Client: A phenylalanine on one of the target's helices has lysines and an arginine for close neighbours, and my 65-residue minibinder is modelled right against it. The target is shikimate kinase from Nardonella.

Target sequence: MILKNSKNNIFIIGPTGVGKSTIGYNLSNKLNKKFFDSDKELEKYFNMNINNIFKKNGEKKFRFFEKKIINNILKEKNIILSTGGGSIENKYIRNLLSNNGIVIYLMANIKTQLTRLNNFNDRPLLINKNKYEKENILKKLDNIRNELYNSISDIIIDTNKKNIDEIIDNILNILNINNFIIKNHENNKC

Starting binder sequence: NEEIKEIADFLISASGIDPKARGKYFKEALEKVEKLGPKNFDEAFDKVEKAVREAKLEYLKSLKQ

The predicted pose of the binder on its target:
Amino acid sequence: MILKNSKNNIFIIGPTGVGKSTIGYNLSNKLNKKFFDSDKELEKYFNMNINNIFKKNGEKKFRFFEKKIINNILKEKNIILSTGGGSIENKYIRNLLSNNGIVIYLMANIKTQLTRLNNFNDRPLLINKNKYEKENILKKLDNIRNELYNSISDIIIDTNKKNIDEIIDNILNILNINNFIIKNHENNKC
Amino acid sequence: NEEIKEIADFLISASGIDPKARGKYFKEALEKVEKLGPKNFDEAFDKVEKAVREAKLEYLKSLKQ
């Protein structure tokens, strides 16, 4: 705990559409940290949107580049980083996040995921799928990923039936109570 | 060279084989790809993926003897 908190990094993980980047950006302003979104960094590197990167390269090459981008971001300290929903399927990425900062898992059930994903046609696995097909795909992804999110998370936030402001306030309260915040690095709480 | 190693480390890790068991099979396969001198990332990735897959098969066959 002490070594992983020494860099003052916060990582936000969870299913696509749960608001990781919006929450991360707002937190970064409140906590005076630099914000990164790994999907946006990938888009800058390739000069194309994330869905086209995935479609053009396939999953294996995408995960390779995702790992590279995250490694580069982690050269910095005192950051907030949000990662794509599938990033934790890569063991290398899981170890990077769990060893280099406090991991916040934004949890959402399938109903919440469906509601928050506006017009899912912008996702490679959800393009041209009807509602029932999308639900089935999201269930399969949850079956693979939920255990992985849990395995590296330090803080779990239930986002169901909550707006962005409520989620941010909840995170800030947990961080303050547990002394995970920047100012007190000798604190022994996890 | 460096890129080829990086791709290989990633793919071997994803394959579930212990990196410490990389041995002769994986090293020789990677040297072969380096000698071919792939011209871009896609060619390098595809050649390394093939080499790793073939080396994995040979390694697994050696364990079943």

How do the two fit together?

Consultant: Every structure and binding effect I describe is a computed prediction, with no laboratory measurement behind it. That phenylalanine is the target's Phe64. The binder surrounds it with Glu6, Ile7 and Phe10 from helix 1, and Phe41 and Phe45 from helix 3. Around this core, the binder's acidic residues form salt bridges to the target's lysines: Glu6 to Lys68, Asp42 and Asp46 to Lys61, and Glu49 to Lys60. This design is our first parent sequence, and any variant that outperforms the parent replaces it.

Client: What does E6L do in the binder?

Consultant: It underperforms in silico. Glu6 rests against the target's Phe64 and Lys68 while pairing with the lysine's charge. Leucine offers a nonpolar surface but cannot form that salt bridge, which may be the cost. The variant has no reliable placement on the target, so its own contacts are unknown.

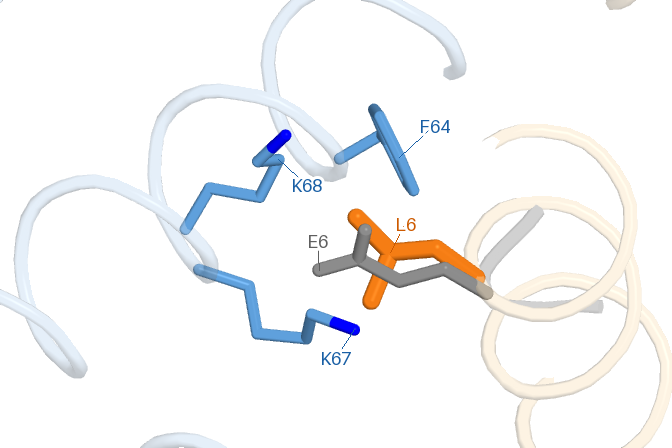
E6L overlaid on the parent's pose near the target's Phe64, Lys67 and Lys68, with the old side chain gray, the new one orange and target residues blue. Throughout, dashed lines are the polar contacts of just the one model drawn; the text goes by what most predictions agree on, which may be fewer bonds.

Client: And F41Y, on helix 3?

Consultant: Predicted binding is weaker. The binder's Phe41 lies against the target's Lys61, Phe64 and Phe65. Tyrosine keeps the ring and adds a hydroxyl, which needs both room and a hydrogen-bond partner. This largely nonpolar spot may offer neither, though the model is too uncertain to show it.

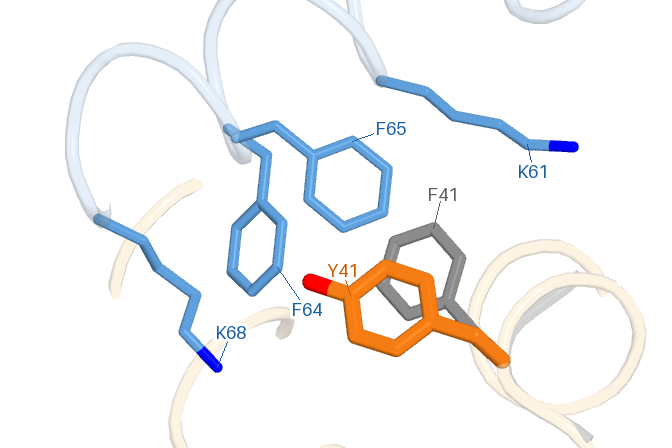
F41Y overlaid on the parent's pose, with the target's Lys61, Phe64, Phe65 and Lys68.

Client: What about F41M?

Consultant: The calculation disfavors it, again without settling on a pose. Methionine is hydrophobic but flexible, and lacks the flat face that Phe41 presents to the target's phenylalanines. I infer that shape matters here as well as greasiness.

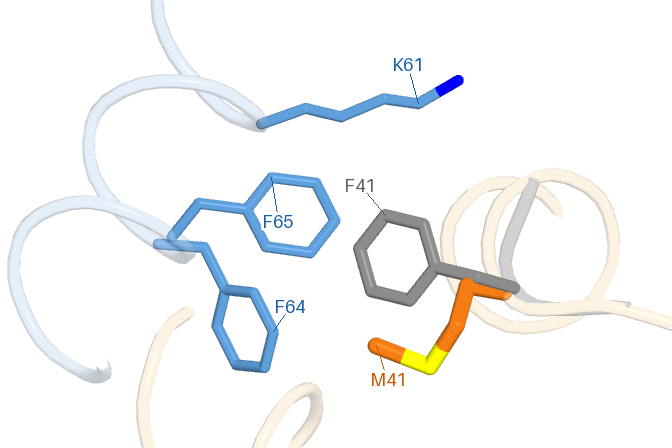
F41M superimposed on the parent's pose, beside the target's Lys61, Phe64 and Phe65.

Client: How does I7E fare?

Consultant: It is predicted to be harmful. The binder's Ile7 touches the target's Phe64, and no dependable arrangement emerges with glutamate there. The site is rich in positive charge, but this position faces an aromatic ring, where a carboxylate would probably shed water and get little in return.

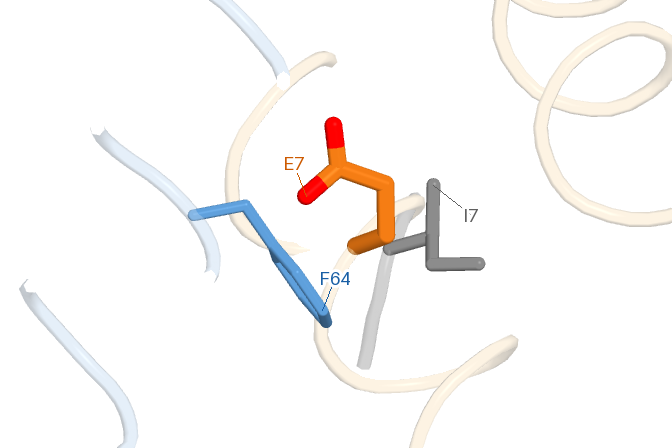
I7E overlaid on the parent's pose, next to the target's Phe64.

Client: Suppose we make I7T/F10W/F45L together.

Consultant: That variant underperforms and cannot be placed with confidence. In the parent, all of these binder residues touch the target's Phe64, with Phe10 also reaching Arg63 and Phe45 reaching Lys60 and Lys61. Threonine is smaller and more polar, tryptophan is bulkier, and leucine gives up a ring. The fit around Phe64 may suffer, but I cannot blame any one substitution.

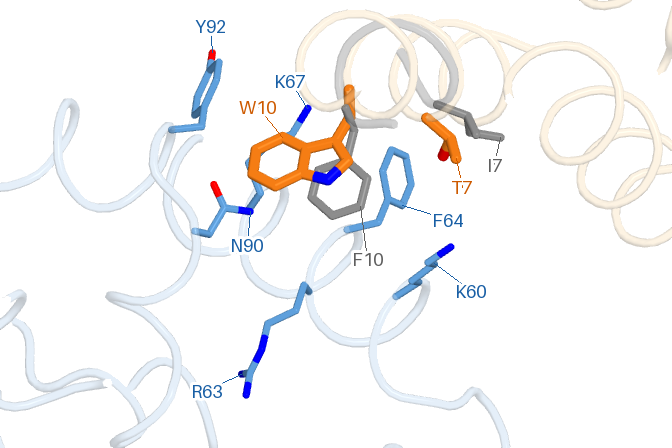
F10W and I7T overlaid on the parent's pose, with the target's Lys60, Arg63, Phe64, Lys67, Asn90 and Tyr92.

Client: What happens with E6W?

Consultant: Predicted binding is weaker, and the pose is uncertain. A large ring could in principle lie against the target's Phe64 or Lys68, but tryptophan, like leucine, removes the salt bridge. Together they suggest that binder position 6 benefits from its negative charge.

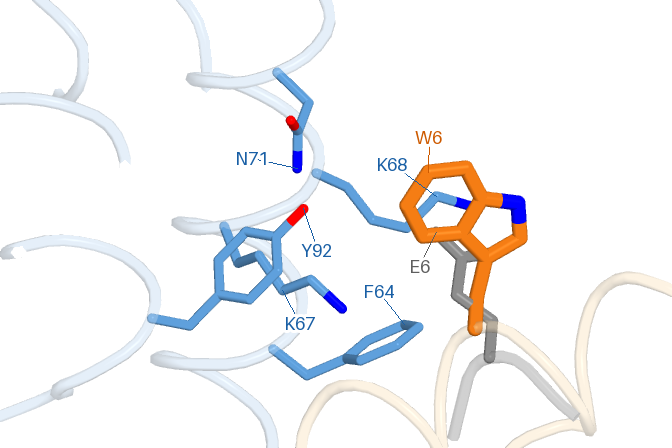
E6W with the target's Phe64, Lys67, Lys68, Asn71 and Tyr92.

Client: And A14D, further along helix 1?

Consultant: This one outperforms the parent in silico. The binder's Ala14 has no consistent contact with the target, whereas Asp14 hydrogen-bonds to Asn90 in a target loop. The binder's Phe10 now also reaches Asn90 and Tyr92, and its Glu6 gains a salt bridge to Lys67. A polar anchor at this end plausibly seats the whole helix more snugly. The parent sequence now carries A14D.

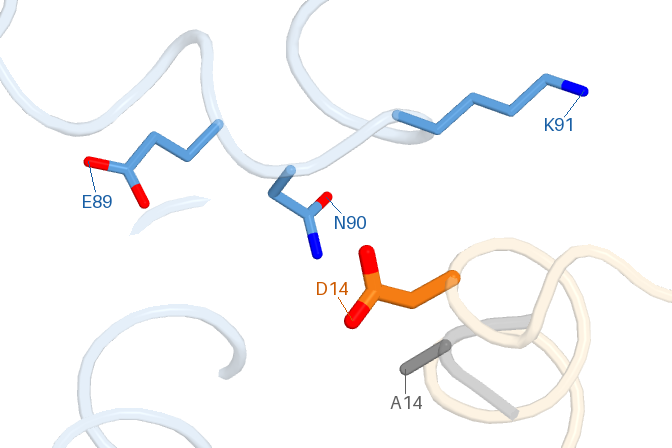
A14D beside the target's Glu89, Asn90 and Lys91.

Client: What does S13Y do next door?

Consultant: It is predicted to be helpful. The binder's Ser13 touches only the target's Tyr92. Tyr13 spreads across Lys91, Tyr92 and Asn95, and hydrogen-bonds to Asn95. The ring covers surface that serine is too short to reach, which probably explains the gain. S13Y joins A14D in the parent sequence.

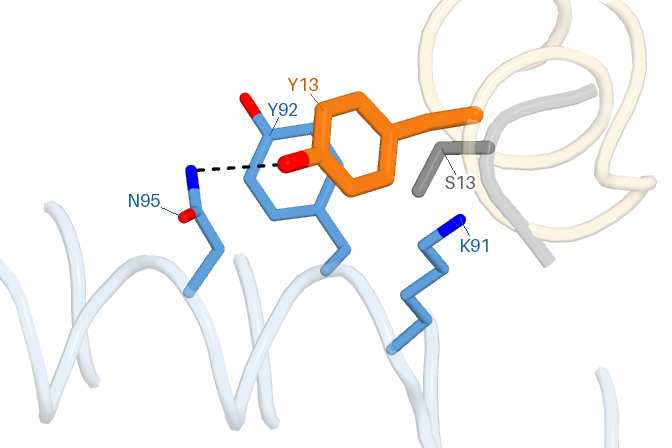
S13Y with the target's Lys91, Tyr92 and Asn95.

Client: On that parent, how does F41Q do?

Consultant: Predicted binding is much weaker. Of the target residues that Phe41 touches, glutamine keeps Phe65 and loses Lys61 and Phe64. A polar, flexible side chain seems a poor replacement for a ring in this aromatic cluster.

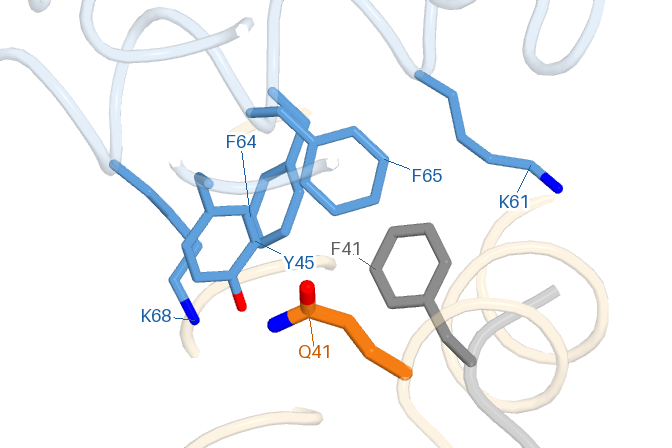
F41Q among the target's Tyr45, Lys61, Phe64, Phe65 and Lys68.

Client: And F41W?

Consultant: The calculation disfavors it. Trp41 touches the target's Lys61, Phe64 and Phe65 just as Phe41 does, so the contacts do not explain the drop. Considering tyrosine, methionine and glutamine as well, my inference is that the spot suits a plain ring of phenylalanine's size.

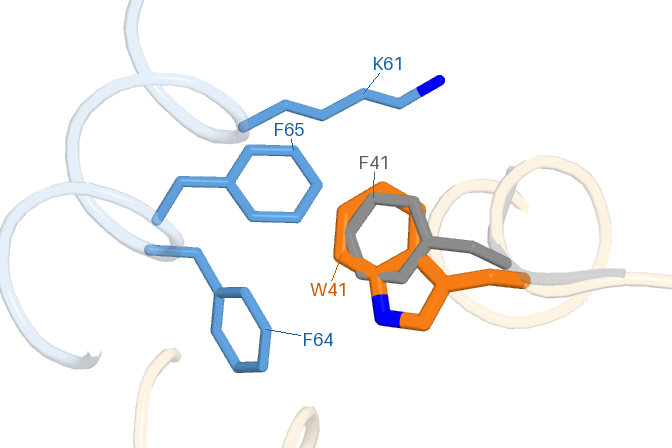
F41W against the target's Lys61, Phe64 and Phe65.

Client: What about P19F, in helix 2?

Consultant: It underperforms the parent. Neither proline nor phenylalanine at binder position 19 makes lasting contact with the target, so the interface offers no explanation. Proline restricts the backbone, and losing it might affect the binder's own fold, but that is conjecture.

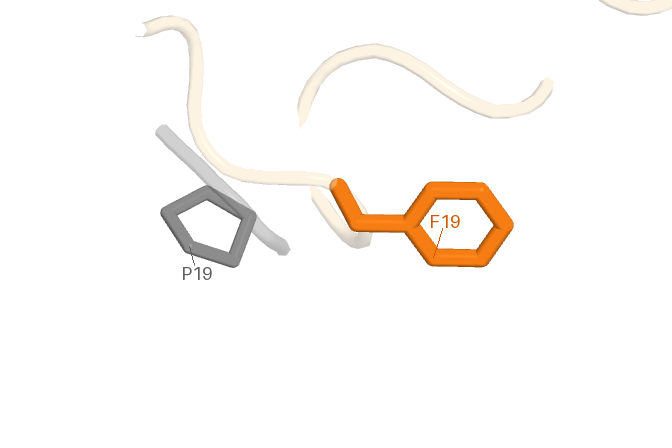
P19F in the binder, with no target residue near enough to be drawn.

Client: How does the combination Y13T/F41W/K47Y come out?

Consultant: It is strongly disfavored, and the binder shifts on the target. Thr13 holds none of Tyr13's contacts with Lys91, Tyr92 and Asn95. Trp41 keeps Lys61 and Phe64 but trades Phe65 for Lys60. Binder position 47 stays off the interface with either side chain.

Helix 1 changes partners too. The binder's Glu6 loses Phe64 and its salt bridge to Lys67, instead touching Phe65 and hydrogen-bonding to the target's Tyr45, while Phe10 leaves Arg63 and gains Lys68. F41W is a suspect because it underperforms alone, but I cannot divide this larger loss among the substitutions.

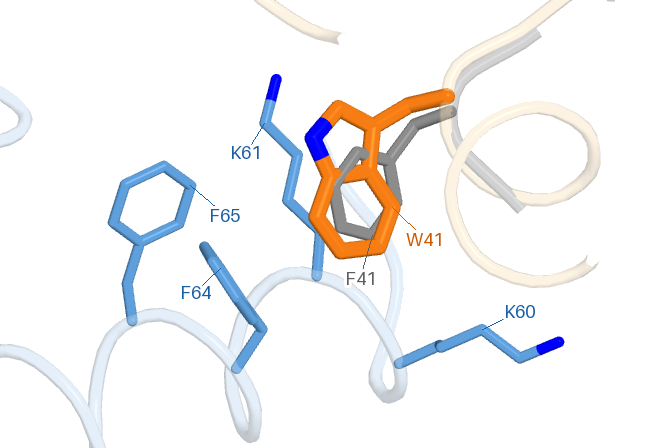
F41W with the parent binder overlaid on the new pose, near the target's Lys60, Lys61, Phe64 and Phe65.

Client: And Y13T/F41W/E54K?

Consultant: Predicted binding is far weaker, with no trustworthy pose. The substitutions replace the binder's Tyr13, enlarge the ring facing the target's Phe64 and Phe65, and reverse a charge at Glu54, which has no regular target contact in the parent. This variant shares both Y13T and F41W with the previous one, so the pair of results cannot separate them.

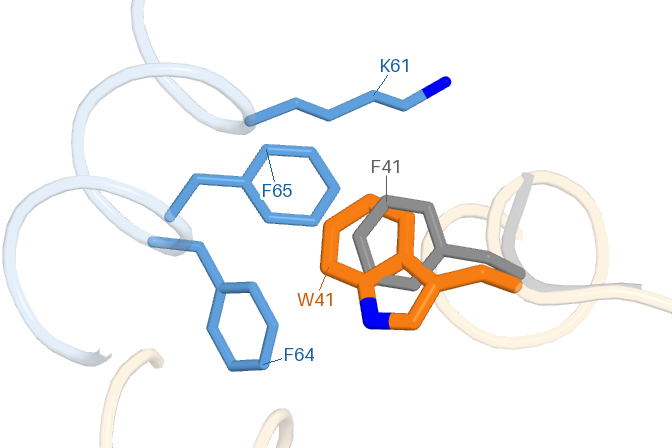
F41W superimposed on the parent's pose, with the target's Lys61, Phe64 and Phe65.

Client: What is the result for I7L/F10E/F45R?

Consultant: It is predicted to be very harmful, and the model finds no convincing placement. In this parent, the binder's Phe10 spans the target's Arg63, Phe64, Lys67, Asn90 and Tyr92, while Phe45 covers Lys60, Lys61 and Phe64. Both rings become charged side chains, with the arginine likely facing lysines, and leucine reshapes Ile7's contact with Phe64. Losing the aromatic packing is a plausible cause, though no single substitution is isolated.

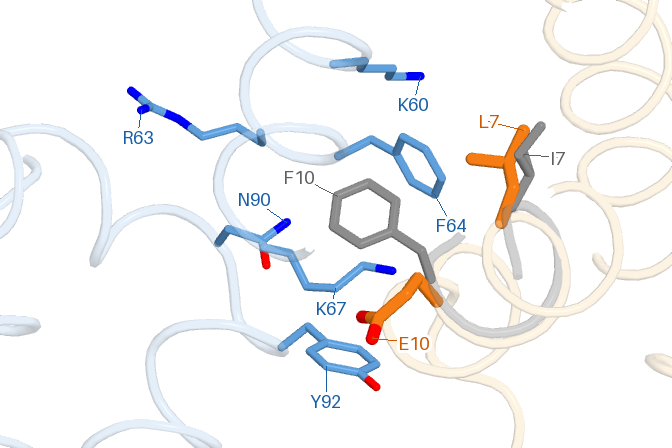
F10E and I7L overlaid on the parent's pose, with the target's Lys60, Arg63, Phe64, Lys67, Asn90 and Tyr92.

Client: And Y13T/F26L/E54K?

Consultant: Predicted binding is stronger, so all three substitutions are carried forward. Thr13 still touches the target's Lys91 and Tyr92, but gives up Asn95 and the hydrogen bond to it. The binder's Asp14 now nestles against Asn90 and Lys91, while its Glu6 loses packing against Lys68 and keeps the salt bridge. Binder positions 26 and 54 lack steady target contacts before and after.

A smaller residue at 13 might let Asp14 settle closer, or Leu26 might adjust the binder's fold, but the contacts do not settle which substitution helps. The result does show that Y13T and E54K, both present in a much poorer variant, can be accommodated when Phe41 is retained and Leu26 is present.

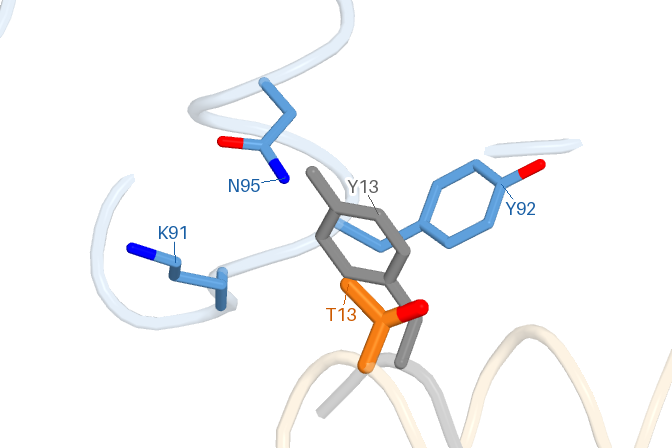
Y13T beside the target's Lys91, Tyr92 and Asn95.

Client: Which design comes out best overall?

Consultant: That last variant, which amounts to S13T/A14D/F26L/E54K relative to the start. It far outperforms the starting design in silico, and its interface is predicted with confidence.

Final binder sequence: NEEIKEIADFLITDSGIDPKARGKYLKEALEKVEKLGPKNFDEAFDKVEKAVRKAKLEYLKSLKQ

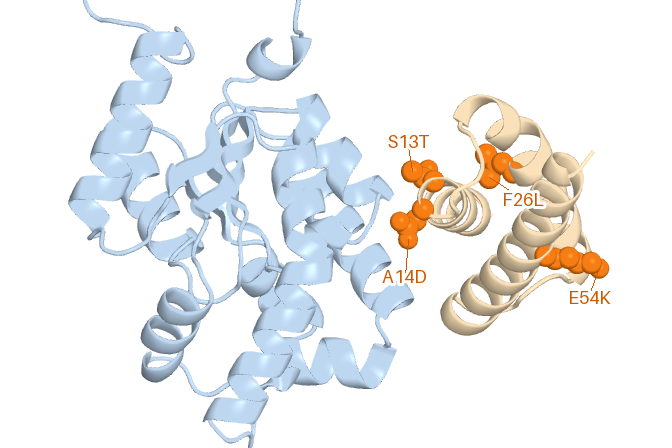
The whole final complex, with the target pale blue, the binder pale orange and the side chains that differ from the start as orange spheres.

Client: So what does this target want from a binder?

Consultant: The predictions favor a hydrophobic core around the target's Phe64, formed by the binder's Ile7, Phe10, Phe41 and Phe45. The evidence is clearest at 41, where phenylalanine beats every alternative tried. Phe10 and Phe45 are changed only in combinations, so their individual importance is less certain.

Around that core, the models favor acidic residues facing the target's lysines: Glu6 with Lys67 and Lys68, Asp42 and Asp46 with Lys61, and Glu49 with Lys60. Of these, only Glu6 is tested by substitution. Further along helix 1, they favor aspartate at 14, which in the final model hydrogen-bonds to the backbone of the target's Lys91. Position 13 does well with a side chain that reaches Lys91 and Tyr92, either tyrosine or, alongside F26L and E54K, threonine.

The calculations argue against putting charge into the core, swapping Glu6 for a hydrophobic residue, replacing Pro19 with phenylalanine, and making position 41 larger, more polar or more flexible.